# An antibody Fv against a DUF1501 domain-containing protein

The starting design is an antibody Fv that sits with both chains against a DUF1501 domain-containing protein from Actinomycetota, possibly a single domain of it.

Target: MELRFTNELIEWRGPAPFYFIQTPADITEEIKVIAAAKTYGWGVLHTNVTINTTQWKTALIPKDGAYLVPIKNAIRLPQKLELGQRVDVRLSFDL

Starting design: VH: QVQLVQSGAEVKKPGASVKVSCKAFGYTFTDYLIHWVRQAPGQGLEWVGWIAPEYGVTNYAQKFQGRVTMTRDTSISTAYMELSRLRSDDTAVYYCARGPTSEDDKIIWGQGTMVTVSS VL: DIQMTQSPSSVSASVGDRVTIACRASESIRSGLNWYQQRPGKAPQLLIYAASNLASGVPSRFSGSGSGTDFTLTINSLQPEDFATYYCQQATGDPLTFGGGTKLEIK

Structure prediction before any mutation:
Amino acid sequence: MELRFTNELIEWRGPAPFYFIQTPADITEEIKVIAAAKTYGWGVLHTNVTINTTQWKTALIPKDGAYLVPIKNAIRLPQKLELGQRVDVRLSFDL
Amino acid sequence: QVQLVQSGAEVKKPGASVKVSCKAFGYTFTDYLIHWVRQAPGQGLEWVGWIAPEYGVTNYAQKFQGRVTMTRDTSISTAYMELSRLRSDDTAVYYCARGPTSEDDKIIWGQGTMVTVSS
Amino acid sequence: DIQMTQSPSSVSASVGDRVTIACRASESIRSGLNWYQQRPGKAPQLLIYAASNLASGVPSRFSGSGSGTDFTLTINSLQPEDFATYYCQQATGDPLTFGGGTKLEIK
């Protein structure tokens, strides 16, 4: 199963800055169905993320009624992704 | 062996703060959410919030918003919950729990930390 | 927050009885309802997820039903090991919320 969307790169500031892309409402609702079946609403749902030609596995972090897709520096910096940039994201789930 | 070990019992006066620790063993600490759930004596379960330890992203129940802070130190695989402006009705056992993942469906609970708030 | 209301707060029943526990959400949670068993001094254990699916290893005498706001947990042919407190918990809304619990005492 594959979901596609475009959204902005945003920052979350903990002890260090972390970068995320938030899922839009329609994508969030589809992910909730998968998460209820796989994590009972308590947990972390893993997904394969594709941005441009780079694919990696990550955890989706539920926050503020949506999900955050973490964008680590190893992904962000080589692709020169900047805060506020709209990024095309593909999520695939192993079902 | 996978386990969560919490700090010891606390006795506090109203208006004080408490900080409970939860040290993780036997698994990759940053791969799982840490939830905090409390249970007042003879009462049911109440979810306080969770933290995603890799990023420090938190989510709190509205009842605790403004009074609770969840943090972690990934170098020692330890999560913390601090509750401020304590009231007598904050008396409870406070549990940390490791949530499941899509690849590991086990919920692991700490032993609980009794926090007593009395005059 | 979505409030979860359980009834009854306690029930006393005999081995072999059929027991039904109700849970009501303050707004629709569709099928995002879990049921847990907590024995004295033990962590809660998942019984039912997504309203009606049995968790791995849970005996078939347990079943769940409902959608929207009204949900039930049913235990057919109650066994001595089933005395515990049962909690519903919604997983649709943010934050996660639990019902107040139902204590099942076996005569």

Every structure and change in binding here comes from prediction, not measurement. Numbering is sequential along each chain. Binder residues are labelled VH or VL, and unlabelled residues are the target's.

The target's Trp42 lies between the two chains, with Tyr40 nearby against VL Tyr49 and VH Asp105. CDR-H3 runs along the strand from Val44 to His46, and CDR-H2 covers a hydrophobic patch that includes Trp12, Phe18, Phe20 and Ile61. Each variant is made from and compared with the reference, the best design so far.

## The VH loops

The binder with VH p.Glu54Asp + p.Asn59Asp is predicted to underperform the reference. The shorter VH Asp54 gives up the salt bridge to Lys72, while VH Asp59 only grazes Lys63, as the asparagine does. Farther away, VL Arg30 loses its salt bridge to Glu29. Which loss matters is unresolved.

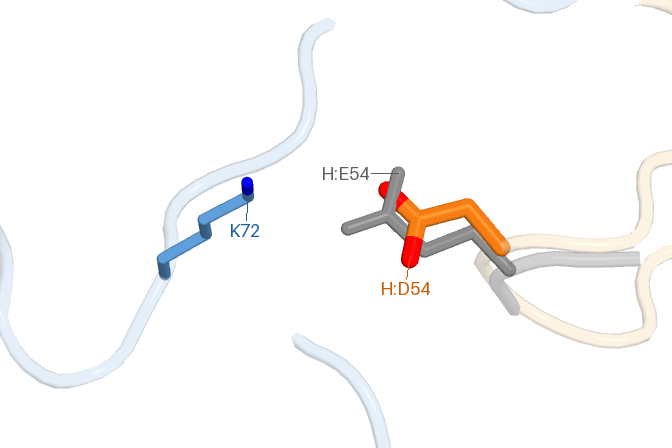
VH p.Glu54Asp near Lys72, with the old side chain in gray, the new one in orange and the target in blue. Dashes in these pictures mark polar contacts in a single prediction; a bond that most other predictions lack is treated as absent in the text.

Carrying VH p.Tyr55Ile + p.Ser102Ala, the binder falls far below the reference in modelled binding. VH Tyr55 spans Phe18, Phe20, Ile61 and Pro70, whereas isoleucine reaches only Phe18. VH Ser102 pairs with the Val44 backbone, rests on Leu45 and hydrogen-bonds to the backbone and side chain of His46. Alanine, lacking the hydroxyl, holds no lasting contact. Either loss could be costly.

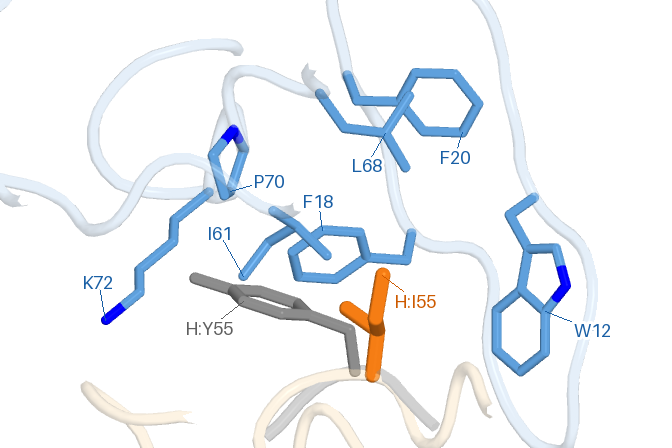
VH p.Tyr55Ile among Phe18, Phe20, Ile61 and Pro70.

In the VH p.Pro100Leu + p.Ile107Val variant, predicted binding is far weaker than in the reference. VH Pro100 normally fits against the loop from Thr39 to Gly43 and pairs with the Val44 backbone, while VH Ile107 touches Trp42. The variant cannot be placed reliably on the target, so its contacts offer no explanation. Proline's rigidity may help to shape CDR-H3.

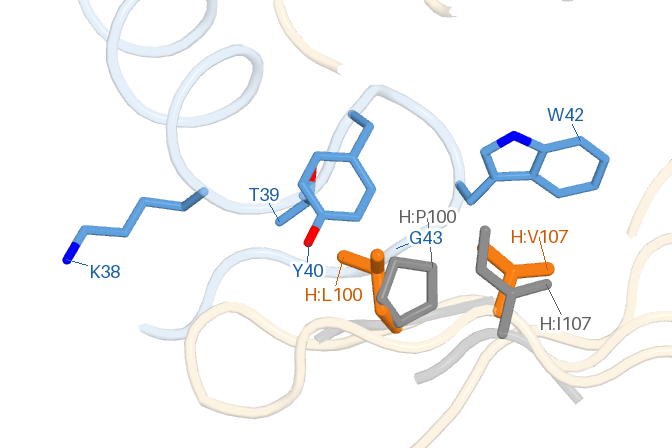
VH p.Pro100Leu + p.Ile107Val with Thr39, Tyr40, Trp42 and Gly43.

By the model's reckoning, VH p.Thr58Asp + p.Ser102Val makes a far weaker binder than the reference. VH Asp58 keeps the threonine's backbone hydrogen bond to Lys63. VH Val102 touches Lys38 but abandons the strand, and VH Thr101 and VH Glu103 stop packing against His46. A branched, nonpolar side chain probably fits poorly where serine makes hydrogen bonds.

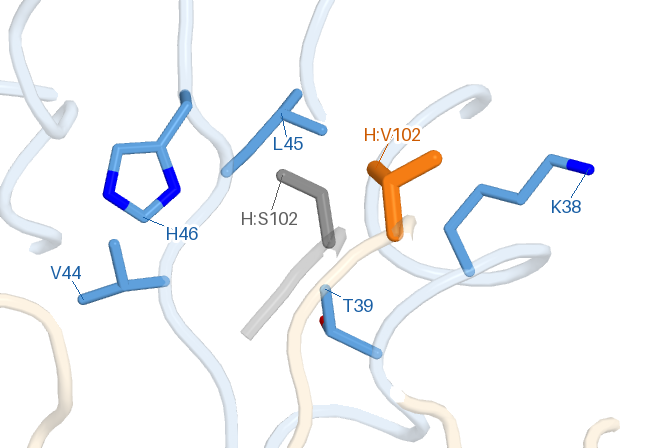
VH p.Ser102Val with Lys38, Val44, Leu45 and His46.

The binder with VH p.His35Trp + p.Thr101Glu is expected to underperform the reference by a wide margin. VH Trp35 retains the histidine's packing and hydrogen bond with Trp42. VH Glu101 trades the threonine's Val44 contact for a hydrogen bond to His46, but VH Ser102 loses its hold on Leu45 and the strand's backbone. Either larger side chain might be displacing CDR-H3.

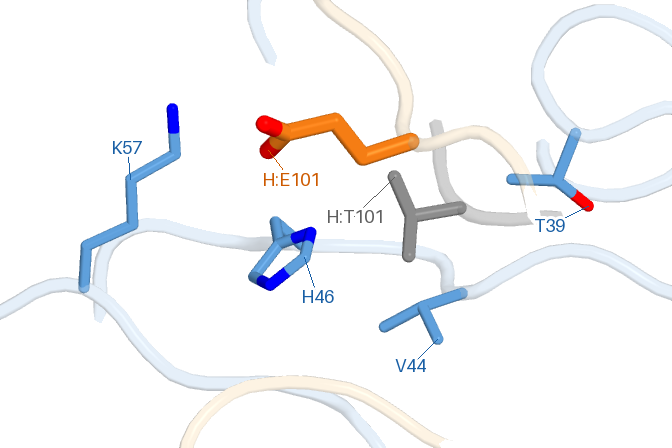
VH p.Thr101Glu with Val44, His46 and Lys57.

## CDR-L3 and the VH side of the interface

Carrying VL p.Thr92Tyr + p.Leu96Tyr, the binder outperforms the reference in predicted binding. The original side chains only brush the target. VL Tyr92 now lies against Lys32 and Ala36 on the helix and hydrogen-bonds to Glu29, while VL Tyr96 packs against Trp42. The rings plausibly fill unused space, outweighing the loss of some VH Pro100 contacts. Both mutations are carried forward in the new reference.

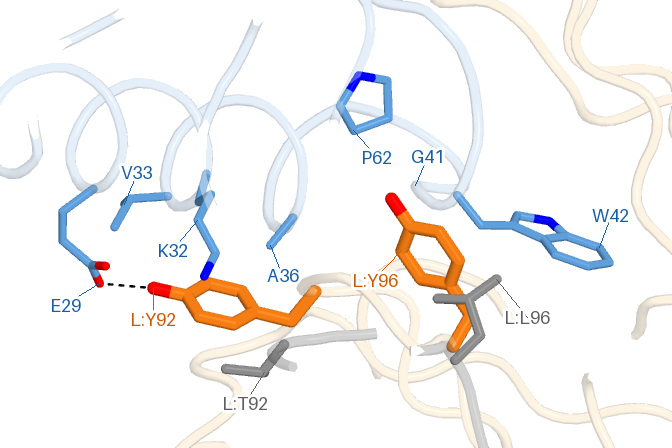
VL p.Thr92Tyr + p.Leu96Tyr with Glu29, Lys32, Ala36 and Trp42.

In the VH p.Thr58Ile + p.Pro100Thr variant, computed binding is weaker than in the reference. VH Ile58 keeps the backbone bond to Lys63. Where proline touches Tyr40 and Trp42, VH Thr100 packs against Thr39 and Tyr40 and hydrogen-bonds to the backbones of Thr39, Trp42 and Val44. These added bonds do not explain the decline, which may reflect a looser loop or lost packing, such as that of VH Val57 against Phe20.

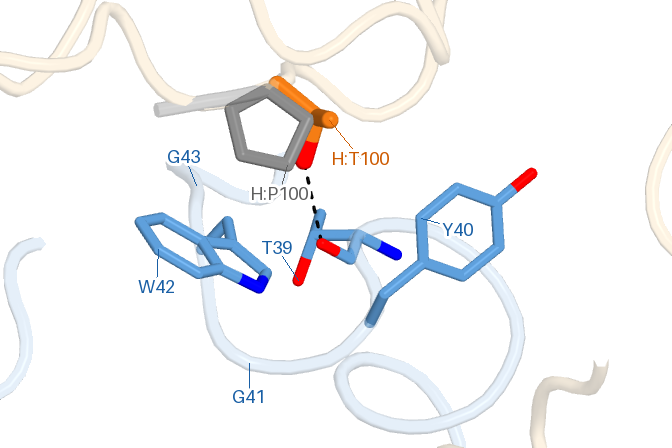
VH p.Pro100Thr beside the loop from Thr39 to Gly43.

The model rates VH p.Glu54Val + p.Asp105Lys about as good a binder as the reference. VH Val54 loses the Lys72 salt bridge and finds no stable partner. VH Lys105 gives up the aspartate's hydrogen bond to Tyr40 but still packs there, also reaching Lys38 and bonding to the Ala37 backbone. Either the acids contribute little or the gains offset the losses. Neither mutation is kept.

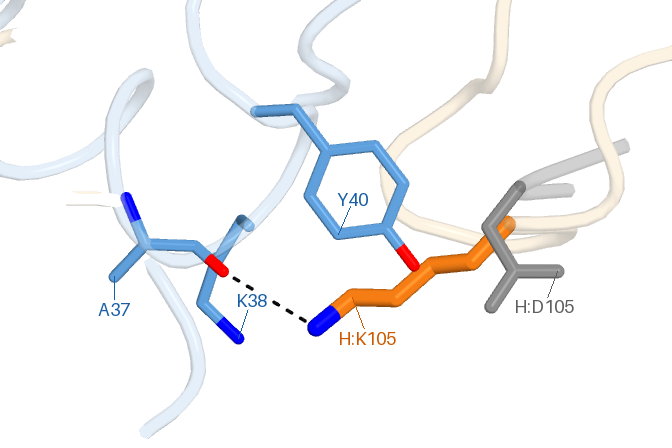
VH p.Asp105Lys with Ala37, Lys38 and Tyr40.

The binder with VH p.Leu33Pro + VL p.Asn53Lys is predicted to underperform the reference. VH Leu33 touches Gly43, Val44 and Pro62, and proline retains only Val44. VL Lys53, like the asparagine, hardly reaches Ala37. Reduced packing, including that of VH Trp50 against Ile61 and Lys63, is a plausible cause.

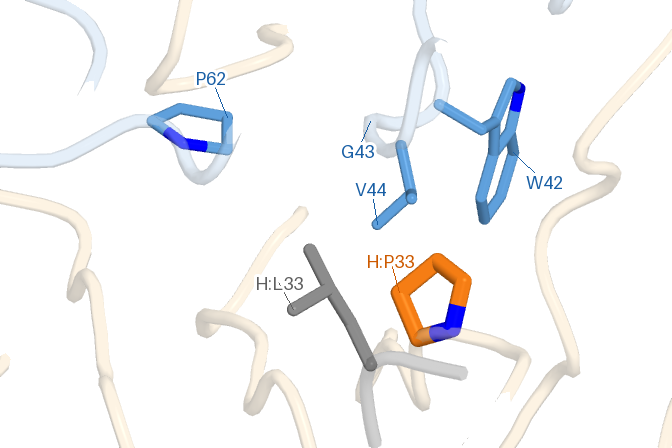
VH p.Leu33Pro with Gly43, Val44 and Pro62.

## Around Tyr40 and the helix

Carrying VL p.Tyr49Asn + p.Asn53Ser, the binder trails the reference in modelled binding. VL Asn49 keeps the tyrosine's contact with Tyr40 but not with Thr39, and VL Ser53 loses even the faint touch on Ala37. A broad aromatic ring probably covers this surface better than a small amide.

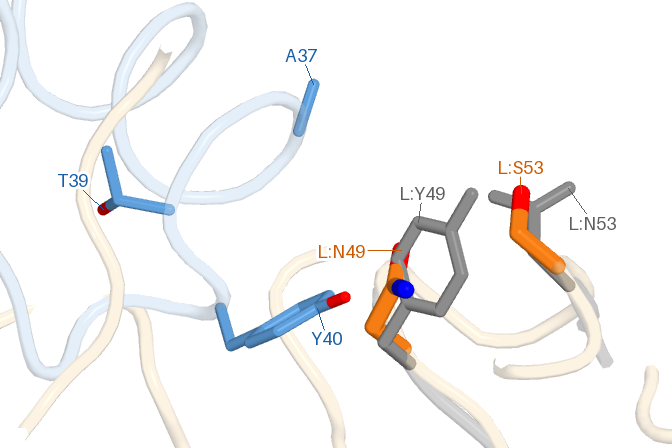
VL p.Tyr49Asn + p.Asn53Ser with Ala37, Thr39 and Tyr40.

In the VL p.Tyr49Asp + p.Tyr92Thr variant, predicted binding is far weaker than in the reference. VL Asp49 likewise keeps only Tyr40, and may pay a price for partly burying a charge. Restoring VL Thr92 removes the Glu29 hydrogen bond and nearly all of that position's helix packing. This fits a useful role for both rings without separating their contributions.

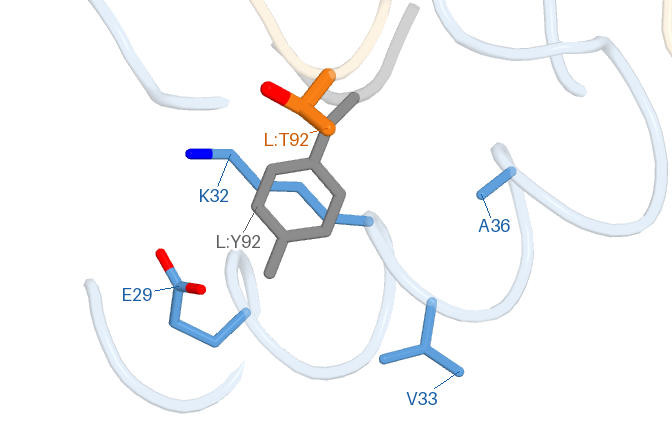
VL p.Tyr92Thr with Glu29, Lys32 and Ala36.

## The hydrophobic patch, central loop and adjoining strand

By the model's reckoning, VH p.Val57Ile + p.Asp105Pro binds about as well as the reference. VH Ile57 meets Trp12, Phe20 and Lys63 just as valine does. VH Pro105 stays against Tyr40 without the aspartate's hydrogen bond, again suggesting that this bond is dispensable. The reference is unchanged.

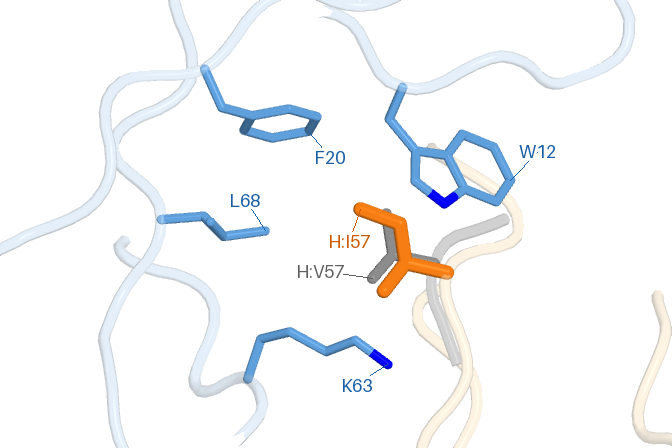
VH p.Val57Ile with Trp12, Phe20 and Lys63.

The binder with VL p.Asn34Trp + p.Ala55Met is expected to fall far short of the reference. VL Trp34 preserves the hydrogen bond to the Tyr40 backbone and adds packing against Tyr40 and Gly41. VL Met55 loses the alanine's marginal contact with Tyr40. These contacts do not account for so large a drop, though tryptophan may crowd the junction of the chains.

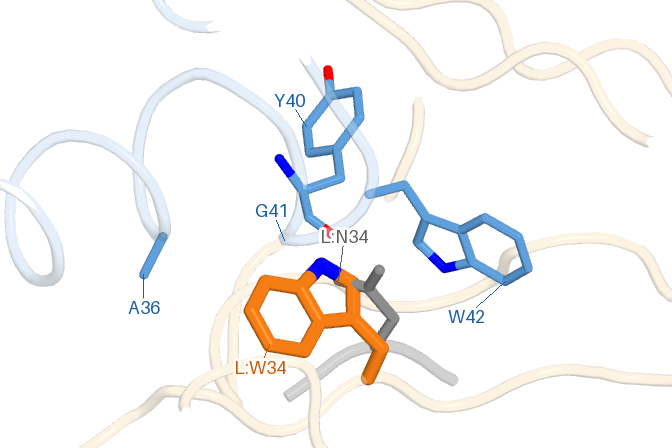
VL p.Asn34Trp with Tyr40, Gly41 and Trp42.

Carrying VH p.Glu54Lys + p.Val57Leu, the binder outperforms the reference in predicted binding. VH Lys54 loses the Lys72 salt bridge and only skims Phe18, while VH Leu57 keeps Trp12 and Lys63 but leaves Phe20. The local contacts do not explain the gain. VH Pro100 recovers its Thr39 and Gly43 packing and its Val44 backbone bond, but it also does so in the VH Val54 variant with no net benefit. Both mutations enter the reference.

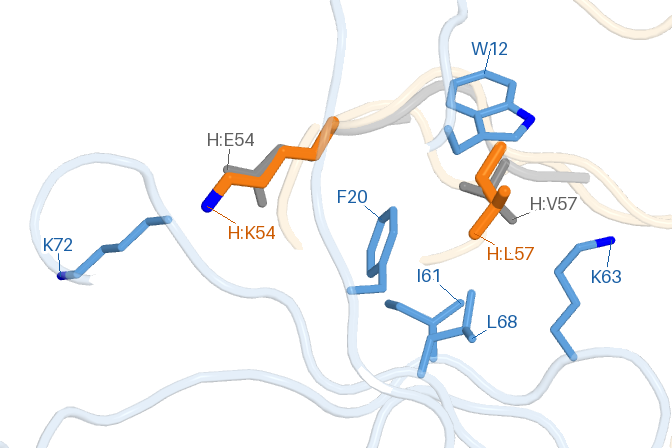
VH p.Glu54Lys + p.Val57Leu with Trp12, Phe20, Lys63 and Lys72.

In the VH p.Ser102Gly + VL p.Tyr49His variant, computed binding is far weaker than in the reference. VH Gly102 loses the serine's bonds to Val44 and His46 and its Leu45 packing, leaving a glancing contact with Lys38. VL His49 holds Tyr40 but not Ala37. The missing hydroxyl and added flexibility probably loosen CDR-H3 from the strand, and the smaller ring may add to the cost.

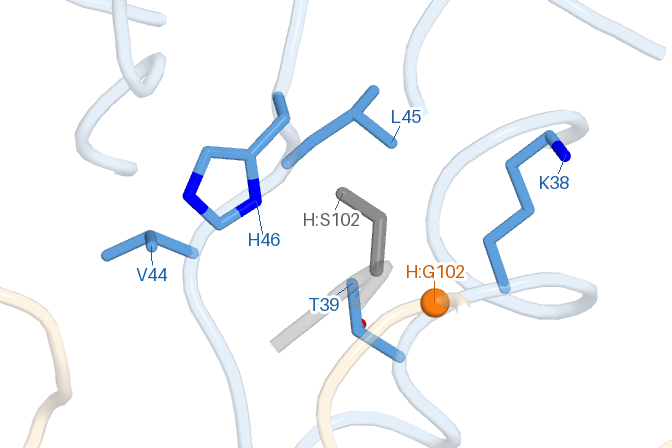
VH p.Ser102Gly with Lys38, Val44, Leu45 and His46.

## The whole interface

The best design combines VH p.Glu54Lys + p.Val57Leu with VL p.Thr92Tyr + p.Leu96Tyr. It is predicted to bind far better than the starting design, and its interface is modelled with confidence.

Final design: VH: QVQLVQSGAEVKKPGASVKVSCKAFGYTFTDYLIHWVRQAPGQGLEWVGWIAPKYGLTNYAQKFQGRVTMTRDTSISTAYMELSRLRSDDTAVYYCARGPTSEDDKIIWGQGTMVTVSS VL: DIQMTQSPSSVSASVGDRVTIACRASESIRSGLNWYQQRPGKAPQLLIYAASNLASGVPSRFSGSGSGTDFTLTINSLQPEDFATYYCQQAYGDPYTFGGGTKLEIK

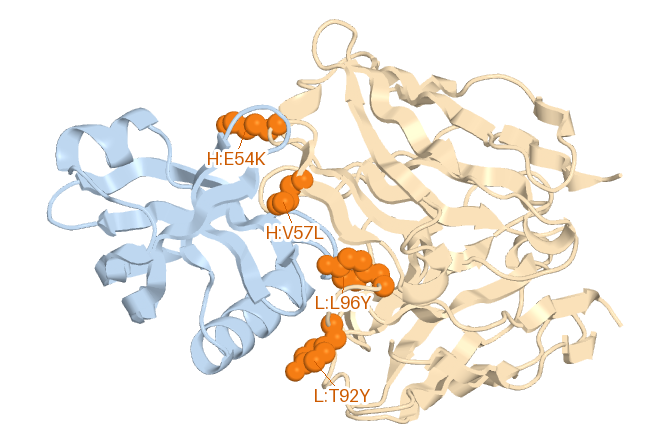
The final complex, with the target in pale blue, the binder in pale orange and side chains that differ from the start as orange spheres.

The predictions favor a binder that encloses Trp42 and Tyr40 while hydrogen-bonding along the strand from Val44 to His46. Because mutations come in pairs, preferences at single positions remain inferences. The most consistent is for a small hydroxyl side chain, VH Ser102, supported by a rigid VH Pro100. Aromatic rings are favored at VL Tyr92 on the helix, VL Tyr96 against Trp42, VL Tyr49 beside Tyr40 and VH Tyr55 on the hydrophobic patch. Aliphatic side chains suit VH 33 and VH 57, while neither VH 54 nor VH 105 appears to need an acid.

The predictions disfavor replacing VH Ser102 or VH Pro100, shrinking the tyrosines at VH 55, VL 49 or VL 92, and putting tryptophan at VH 35 or VL 34. Extra contacts alone are a poor guide: added bulk seems most useful where it brings CDR-L3 onto nearby target surface while leaving CDR-H3 bonded to the strand.